# A minibinder against a Parabacteroides BACON domain-containing protein

The starting design is a 93-residue minibinder that lays its strands across a largely strand-built surface of the target, a BACON domain-containing protein from Parabacteroides. All structures and binding changes described here come from computation, not experiment.

Target sequence: MKKLHIFLIVLPLLLSPACHKVDYTTVGSFKFEKEVINLDSRQQEVEVKANRDHWQMAVGDENGNRVEGDTINMKWYTLIKKDKGASLLIKVSSNNGEERSFAIGFRSSDLYIGMIVNQKGIE

Starting design: QDGFFFKKVKGIQFMVFYKDSERARKKIREILEKLREEADRKSDEELKELYKEKIRKASDELAELDRDNRIQAYPQTGNKVKPIEFKGKEALQ

Computed backbone of the complex, before any changes:
């Protein structure tokens, strides 16, 4: 005679963790702490955290060419991916002229976001 | 061709970030072609306004399927960037 029932429900019921429910974070999102950075005219550095560490960044140079990499050096700003992508370091030189700005594009998988950095001129 | 598009026409740098697709690439190429056709007849400010109009329309058409298809665009003249804002429900923010 064959035995009919050997099925047990496997009880590791909580192997699907509730994914660290952060009230404002959903699985699959891509964000930085700020998407608009406003700086005074001084030479300074600002670090901005991302909610994931696998992303790429790009900017445009003065000829409209794409510049990308984990370190981007431009005429008046430098961008550095920090802590294996957990944050972005933004360095700007002193601004002795009029206000100025640039935009950064970010990609993580199929998610795309932008960031603007504004720097005041002299008052 | 991978969600980052950068191009300069006259004094305006076009920086566009978008969810990559053949449909999105086609719309962006059509916009760039139109801007080049108009470049000799329009000032930089007129070209910038034409670009904003075309990008908003393309972005709205892409978003009909999924809001994640919206285009984020950052026209730049010299060292000044003004992002394109989209109207509708987002404008209430």
């Amino acid at each position: 005679m064959k035995k009919l029932h050997i099925f047990l429900i496997v009880l590791p019921l909580l192997l699907s963790p509730a994914c660290h429910k952060v009230d404002y974070t959903t699985v699959g999102s891509f964000k930085f702490e700020k998407e608009v950075i406003n700086l005074d005219s001084r030479q300074q550095e600002v670090e901005v955290k991302a909610n994931r560490d696998h992303w790429q960044m790009a900017v445009g140079d003065e000829n409209g060419n794409r510049v990308e990499g984990d370190t981007i050096n431009m005429k008046w700003y430098t961008l550095i991916k920090k802590d294996k992508g957990a944050s972005l370091l933004i360095k700007v030189s002193s601004n002795n002229g009029e206000e100025r700005s640039f935009a950064i594009g970010f990609r993580s998988s199929d998610l795309y976001i932008g960031m603007i950095v504004n720097q005041k001129g002299i008052e | 061709q991978d969600g980052f598009f950068f191009k300069k026409v006259k004094g305006i740098q076009f920086m566009v970030f978008y969810k990559d697709s053949e449909r999105a690439r086609k719309k962006i190429r059509e916009i760039l072609e139109k801007l080049r056709e108009e470049a000799d007849r329009k000032s930089d400010e007129e070209l910038k306004e034409l670009y904003k109009e075309k990008i908003r329309k393309a972005s709205d058409e892409l978003a009909e399927l999924d809001r994640d298809n919206r285009i984020q665009a950052y026209p730049q003249t010299g060292n000044k960037v003004k992002p394109i804002e989209f109207k509708g429900k987002e404008a209430l923010q």

On binder strand 1, Phe4 and Phe6 cover the area around target Ala58 and Arg66. On strand 2, Met15 and Phe17 rest on target Ala103 to Gly105. Strand 3 brings Gln72 and Tyr74 against the target's Tyr112 to Ile116 stretch, while binder Asn79 and Val81 hydrogen-bond to target Ser101. Salt bridges join binder Asp2 to target Arg66 and binder Lys19 to target Asp110.

Each mutant carries one binder edit, made on the best design so far and compared with it.

## Helix 2 and strand 3

The Lys48Ile edit seems to help predicted binding, and it is carried forward. Neither side chain makes steady contact with the target from this spot on helix 2. Elsewhere, binder Val81 takes over from Tyr74 in packing against target Ile116. Isoleucine might help the helix sit against the rest of the binder, but the contacts do not explain the gain.

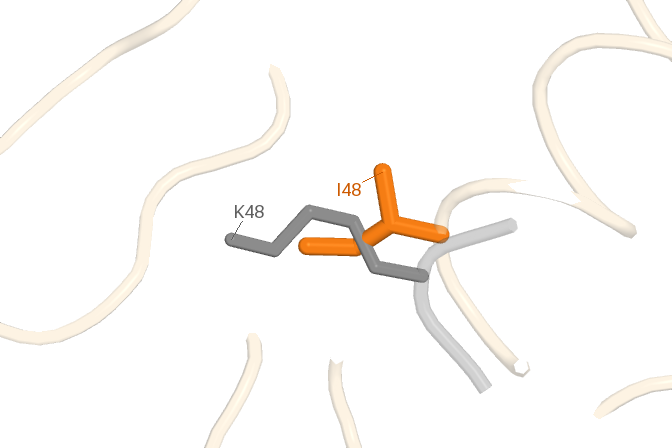
Lys48Ile, with no target residue near enough to draw; in the close-ups the old side chain is gray, the new one orange and target residues blue. The close-ups each come from a single predicted structure, whose polar contacts are dashed; the text goes by what most predictions agree on, which may be fewer bonds.

In our computational screen, Gln72Tyr is predicted to strengthen binding, so it joins Lys48Ile in the best design so far. Glutamine on strand 3 hydrogen-bonds to the backbone of target Tyr112 and Gly114 and touches Ile113. Tyrosine gives up those bonds and lies across the whole stretch, probably because a flat ring suits the surface left open by glycine. Binder Tyr74 also gains a hydrogen bond to the backbone of target Met115, and binder Gln13 settles against target Gly60 and Gly64.

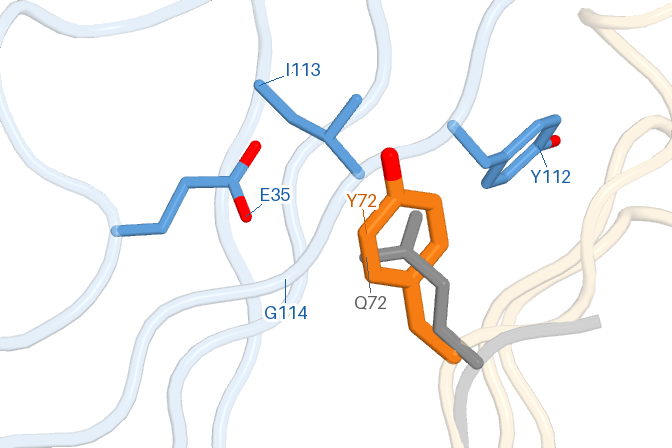
Gln72Tyr with target Glu35, Tyr112, Ile113 and Gly114.

## The loop after strand 2, and strands 3 and 4

Our calculations indicate that Asp20Pro is about neutral toward complex formation, and it is not kept. The loop aspartate only grazes target Tyr112, whereas proline packs against it. Binder Asp2, however, ends up near the like-charged target Glu68, which may offset that contact.

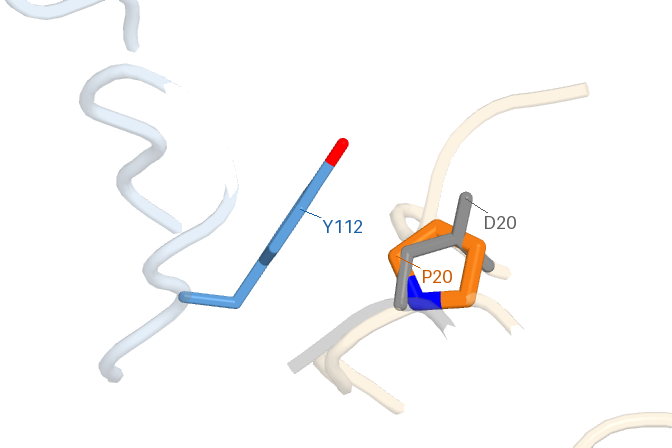
Asp20Pro beside target Tyr112.

The Val81Leu edit seems to hurt predicted binding badly. Valine on strand 4 makes a backbone hydrogen bond to target Ser101 and packs against Ser101, Phe102 and Ile116. Leucine keeps the packing and adds Ala103, but loses the hydrogen bond. Binder Gln76 now bonds to the backbone of target Ser101, while binder Tyr74 loses its bond to target Met115. The longer side chain may push the strands out of their close fit.

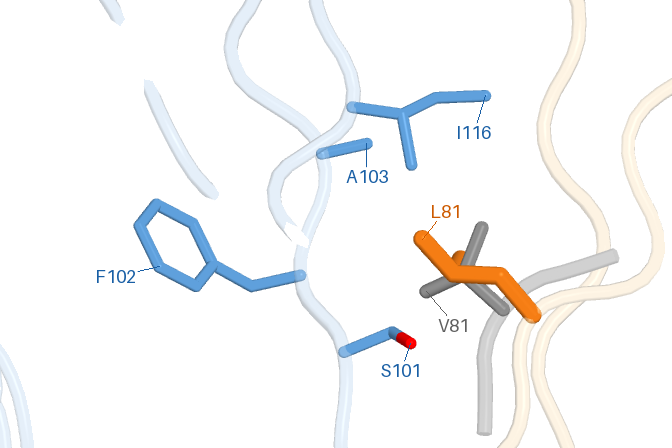
Val81Leu with target Ser101, Phe102, Ala103 and Ile116.

Lys19Pro is predicted to weaken binding sharply. The loop lysine packs against target Asp110 and forms a salt bridge with it. Proline has no charge and makes no lasting contact, and binder Asp68 also leaves target Leu111. New polar contacts from binder Arg70 and Tyr72 to target Glu35 do not compensate. Both the lost charge pair and proline's constraint on the backbone could contribute.

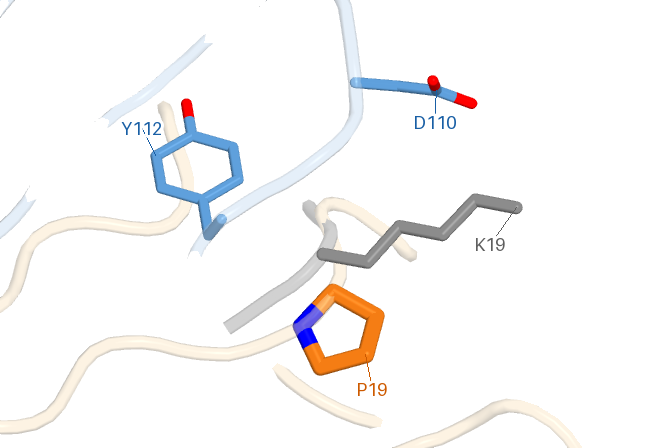
Lys19Pro with target Asp110 and Tyr112.

Our calculations indicate that Tyr72Ser strongly disfavors complex formation. Where the ring covers target Tyr112 to Gly114, serine scarcely reaches Gly114. The contacts from binder Tyr74 to target Met115 and from binder Asp68 to target Leu111 disappear, although binder Lys80 gains a salt bridge with target Glu99. Serine is probably too small to cover this patch.

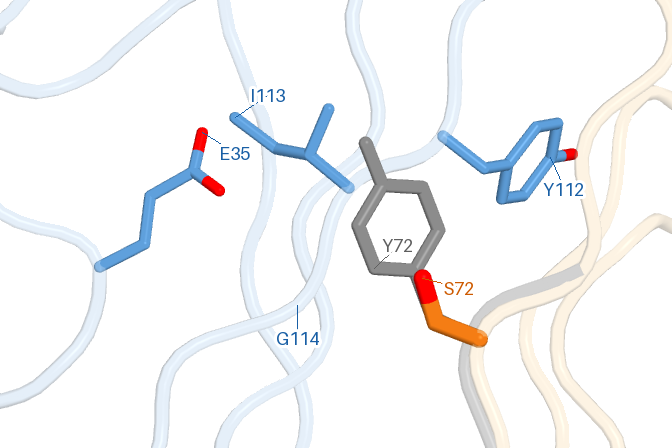
Tyr72Ser with target Glu35, Tyr112, Ile113 and Gly114.

## Across the binder's sheet

The Phe6Glu edit seems to do major harm to predicted binding. Phenylalanine on strand 1 lies over target Ala58, Val59, Gly60 and Arg66, and with glutamate no reliable bound arrangement emerges. Even with an arginine nearby, a charged group is likely a poor cover for this mostly nonpolar patch.

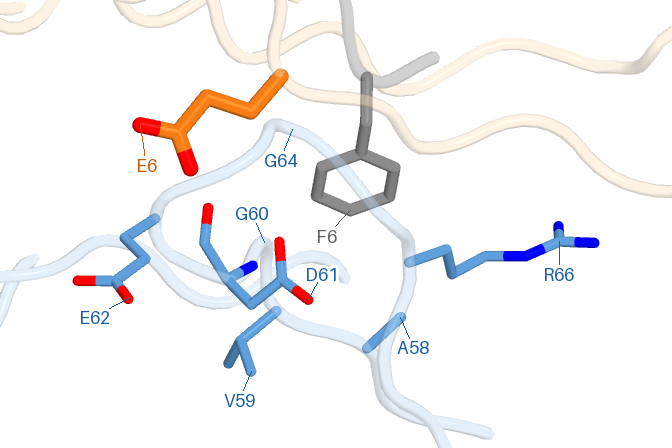
Phe6Glu with target Ala58 to Glu62, Gly64 and Arg66.

In our screen, Phe6His is predicted to weaken binding greatly. Histidine keeps a flat ring, yet the mutant cannot be placed on the target with confidence. Its smaller, more polar ring probably cannot replace phenylalanine's packing over target Ala58 to Gly60.

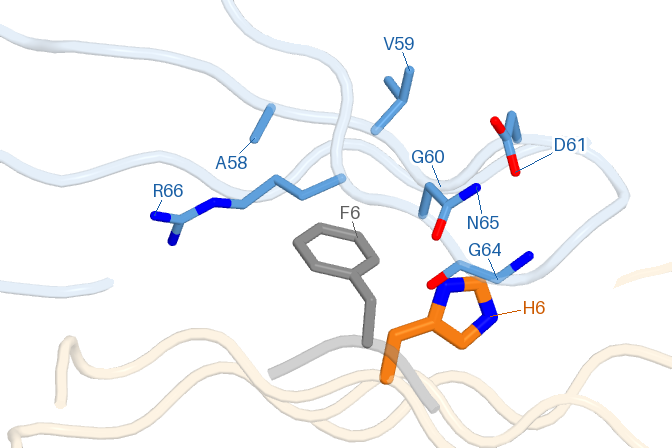
Phe6His with target Ala58 to Asp61 and Gly64 to Arg66.

By our calculations, Gln76Phe heavily disfavors the complex. The glutamine on strand 3 only brushes target Ser101, and the mutant has no dependable docked position. A bulky ring might crowd the nearby backbone pairing with Ser101, though so faint an original contact leaves the cause open.

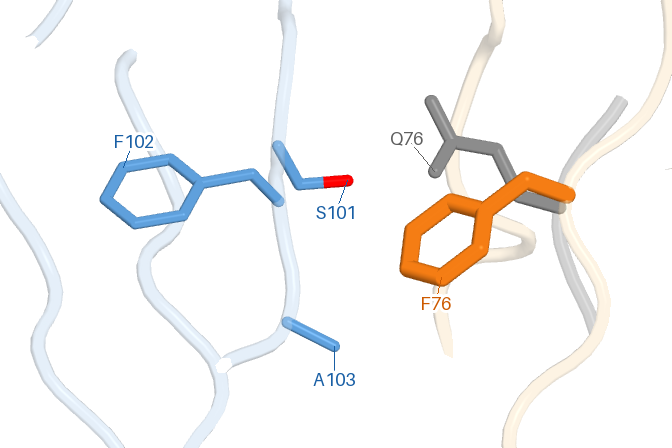
Gln76Phe, laid onto the earlier design's pose, with target Ser101, Phe102 and Ala103.

The Phe17Tyr edit seems to hurt considerably in the predictions. Phenylalanine on strand 2 packs against target Ile104, Gly105 and Gly114, and adding just a hydroxyl leaves the binder's placement uncertain. This suggests a close-fitting site with little room, or no hydrogen-bond partner, for a polar tip.

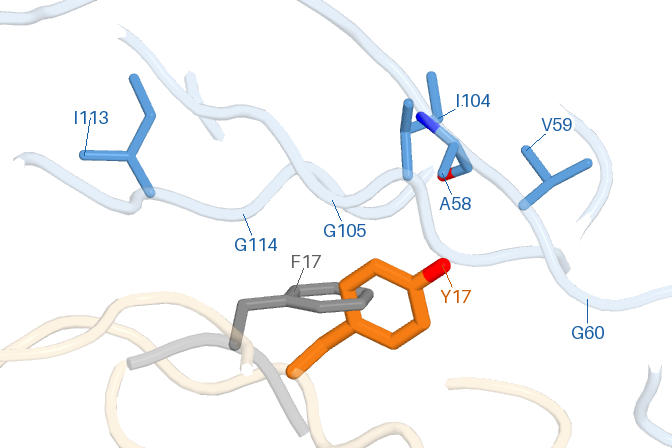
Phe17Tyr with target Ala58 to Gly60, Ile104, Gly105, Ile113 and Gly114.

Phe17Met is predicted to make binding much weaker. Methionine keeps target Gly105 but trades Ile104 and Gly114 for Tyr112 and Ile113. Binder Met15 picks up target Ile104 and Gly105, while the Asp68 contact with target Leu111 and the Tyr74 bond to target Met115 are lost. Together with the tyrosine result, this suggests the site needs a shape that is both flat and nonpolar.

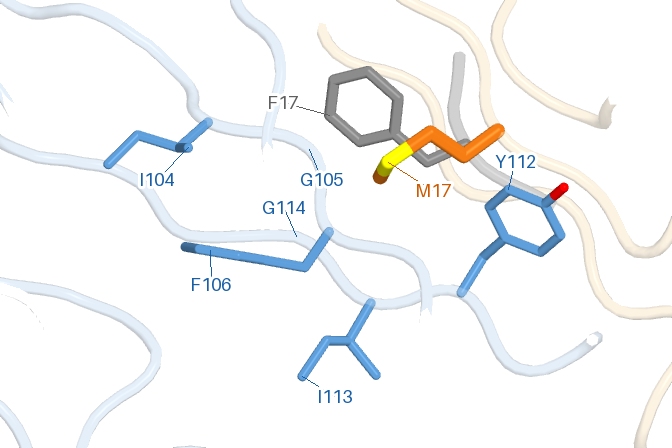
Phe17Met with target Ile104 to Phe106 and Tyr112 to Gly114.

Our calculations indicate that Val81Gln strongly disfavors complex formation, with no convincing bound model. Glutamine puts a longer, polar side chain where valine meets target Phe102 and Ile116. Like leucine, it lacks valine's compact, strand-favoring branch near the backbone, which may matter for pairing with target Ser101.

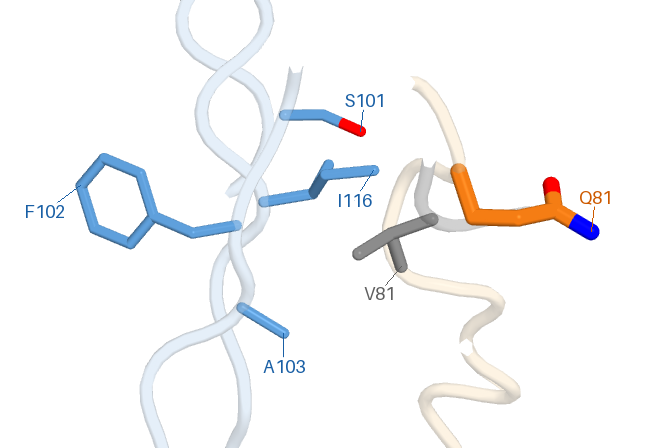
Val81Gln, laid onto the earlier design's pose, with target Ser101, Phe102, Ala103 and Ile116.

The Phe6Leu edit seems to cost a great deal of predicted binding. Leucine is nonpolar but holds none of the ring's contacts. Neighboring binder Phe4 also loses target Phe106, Arg107 and Tyr112, and new contacts from binder Gln13 to target Gly64 and binder Val81 to target Ala103 do not make up for it. Alongside glutamate and histidine, this points to a need for a broad hydrophobic ring.

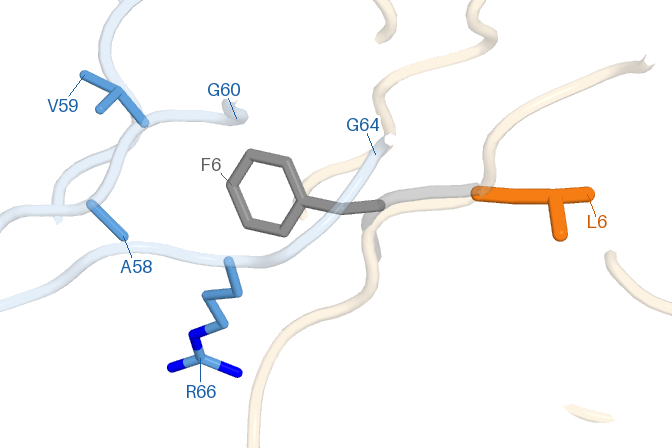
Phe6Leu with target Ala58, Val59, Gly60, Gly64 and Arg66.

In our screen, Tyr74Arg is predicted to weaken binding severely. Tyrosine on strand 3 packs against target Ala103, Gly114 and Met115 and hydrogen-bonds to the Met115 backbone. The arginine mutant yields no trustworthy complex, plausibly because it brings a flexible, charged chain onto an uncharged patch.

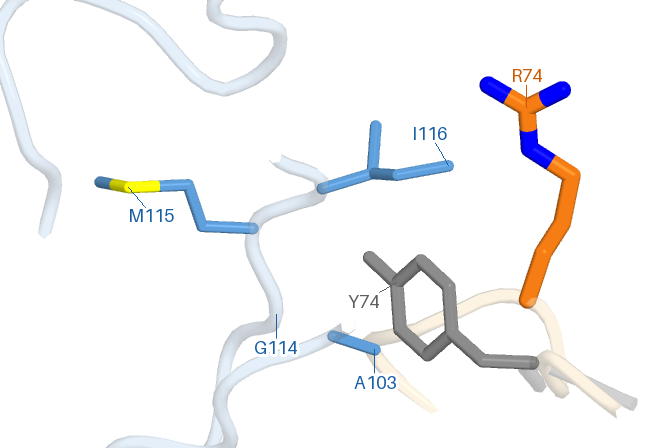
Tyr74Arg, laid onto the earlier design's pose, with target Ala103, Gly114, Met115 and Ile116.

Our calculations show Tyr72Arg strongly disfavoring the complex. Arginine retains target Ile113 but loses Tyr112 and Gly114, and the bond from binder Tyr74 to target Met115 goes too. Since glutamine, serine and arginine all fare worse than tyrosine, the ring's flat face probably matters more than length or hydrogen bonding.

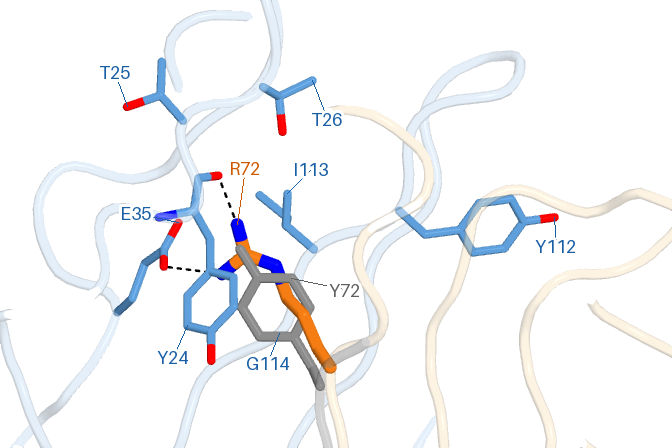
Tyr72Arg with target Tyr24 to Thr26, Glu35 and Tyr112 to Gly114.

## Loop aspartates

The Asp20Leu edit seems to hurt predicted binding a lot. Aspartate has only a glancing contact with target Tyr112, yet the leucine mutant finds no well-defined position on the target. Lost charge alone is an unlikely cause, because proline is tolerated. Aspartate and proline both suit turns, so leucine may distort the loop that carries binder Lys19.

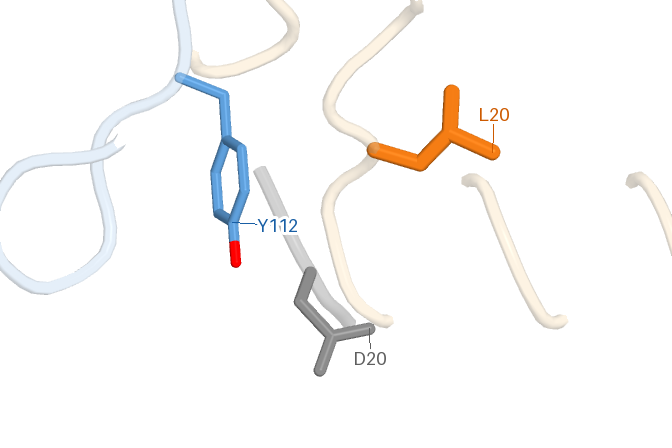
Asp20Leu, laid onto the earlier design's pose, beside target Tyr112.

Asp66Ser is predicted to weaken binding substantially. Neither residue stays in contact with the target from this binder loop, and the other contacts are unchanged, so the interface offers no explanation.

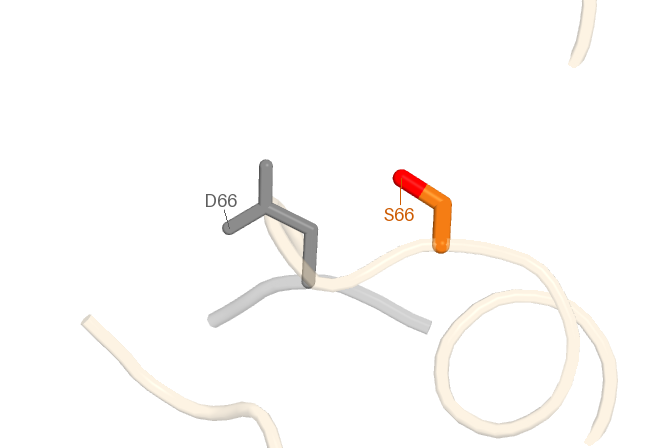
Asp66Ser, with the old binder laid onto the new pose and no target residue close enough to draw.

Our calculations indicate that Asp66Asn greatly disfavors complex formation. Asparagine also stays clear of the target, but the binder shifts and its Asp68 loses target Leu111. Both replacements remove a negative charge, hinting that the carboxylate supports the binder's own structure.

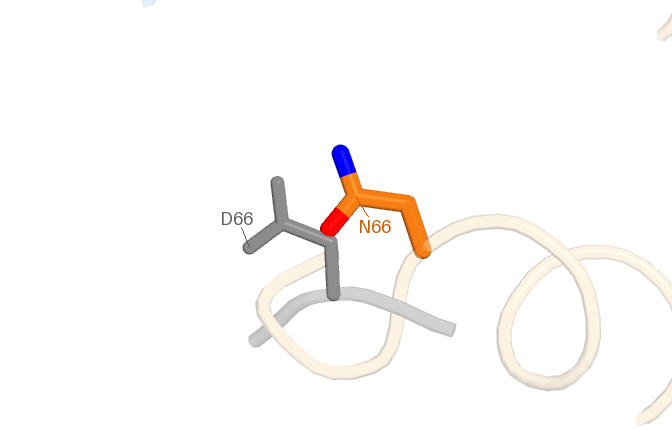
Asp66Asn, with no target residue close enough to draw.

## The complex and what the target wants

The best design overall is Lys48Ile/Gln72Tyr. It is predicted to bind far better than the starting design, and its interface is modelled with confidence.

Final design: QDGFFFKKVKGIQFMVFYKDSERARKKIREILEKLREEADRKSDEELIELYKEKIRKASDELAELDRDNRIYAYPQTGNKVKPIEFKGKEALQ

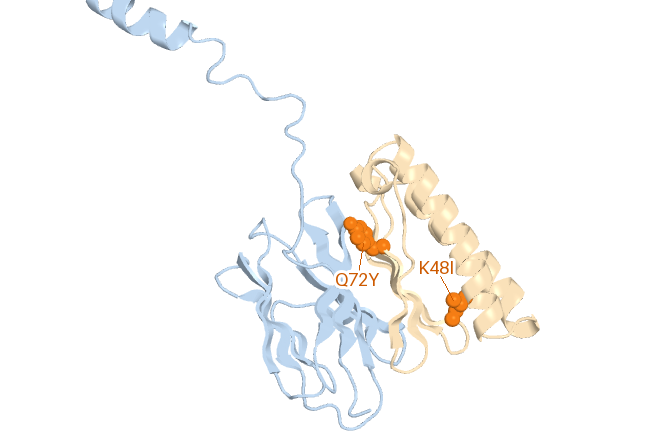
The whole final complex, with the target pale blue, the binder pale orange and side chains that differ from the start as orange spheres.

The predictions favor flat aromatic side chains over the target's alanine- and glycine-rich strands. That means binder Phe6 over target Ala58 to Gly60, Phe17 over Gly105 and Gly114, Tyr72 along Tyr112 to Gly114, and Tyr74 against Ala103 and Met115. Binder Phe4 also packs broadly, though no mutant tests it. At the edges, the predictions favor a compact valine at binder position 81, pairing with target Ser101, and a lysine at 19 facing target Asp110. Away from the target, they favor Ile48 and Asp66, for reasons the contacts do not reveal.

The same predictions argue against swapping the tested rings for charged, small or aliphatic side chains, and against extra polarity at binder positions 6 and 17. They also disfavor a longer side chain at 81, phenylalanine at 76, proline at 19 and leucine at 20, where aspartate and proline do about equally well.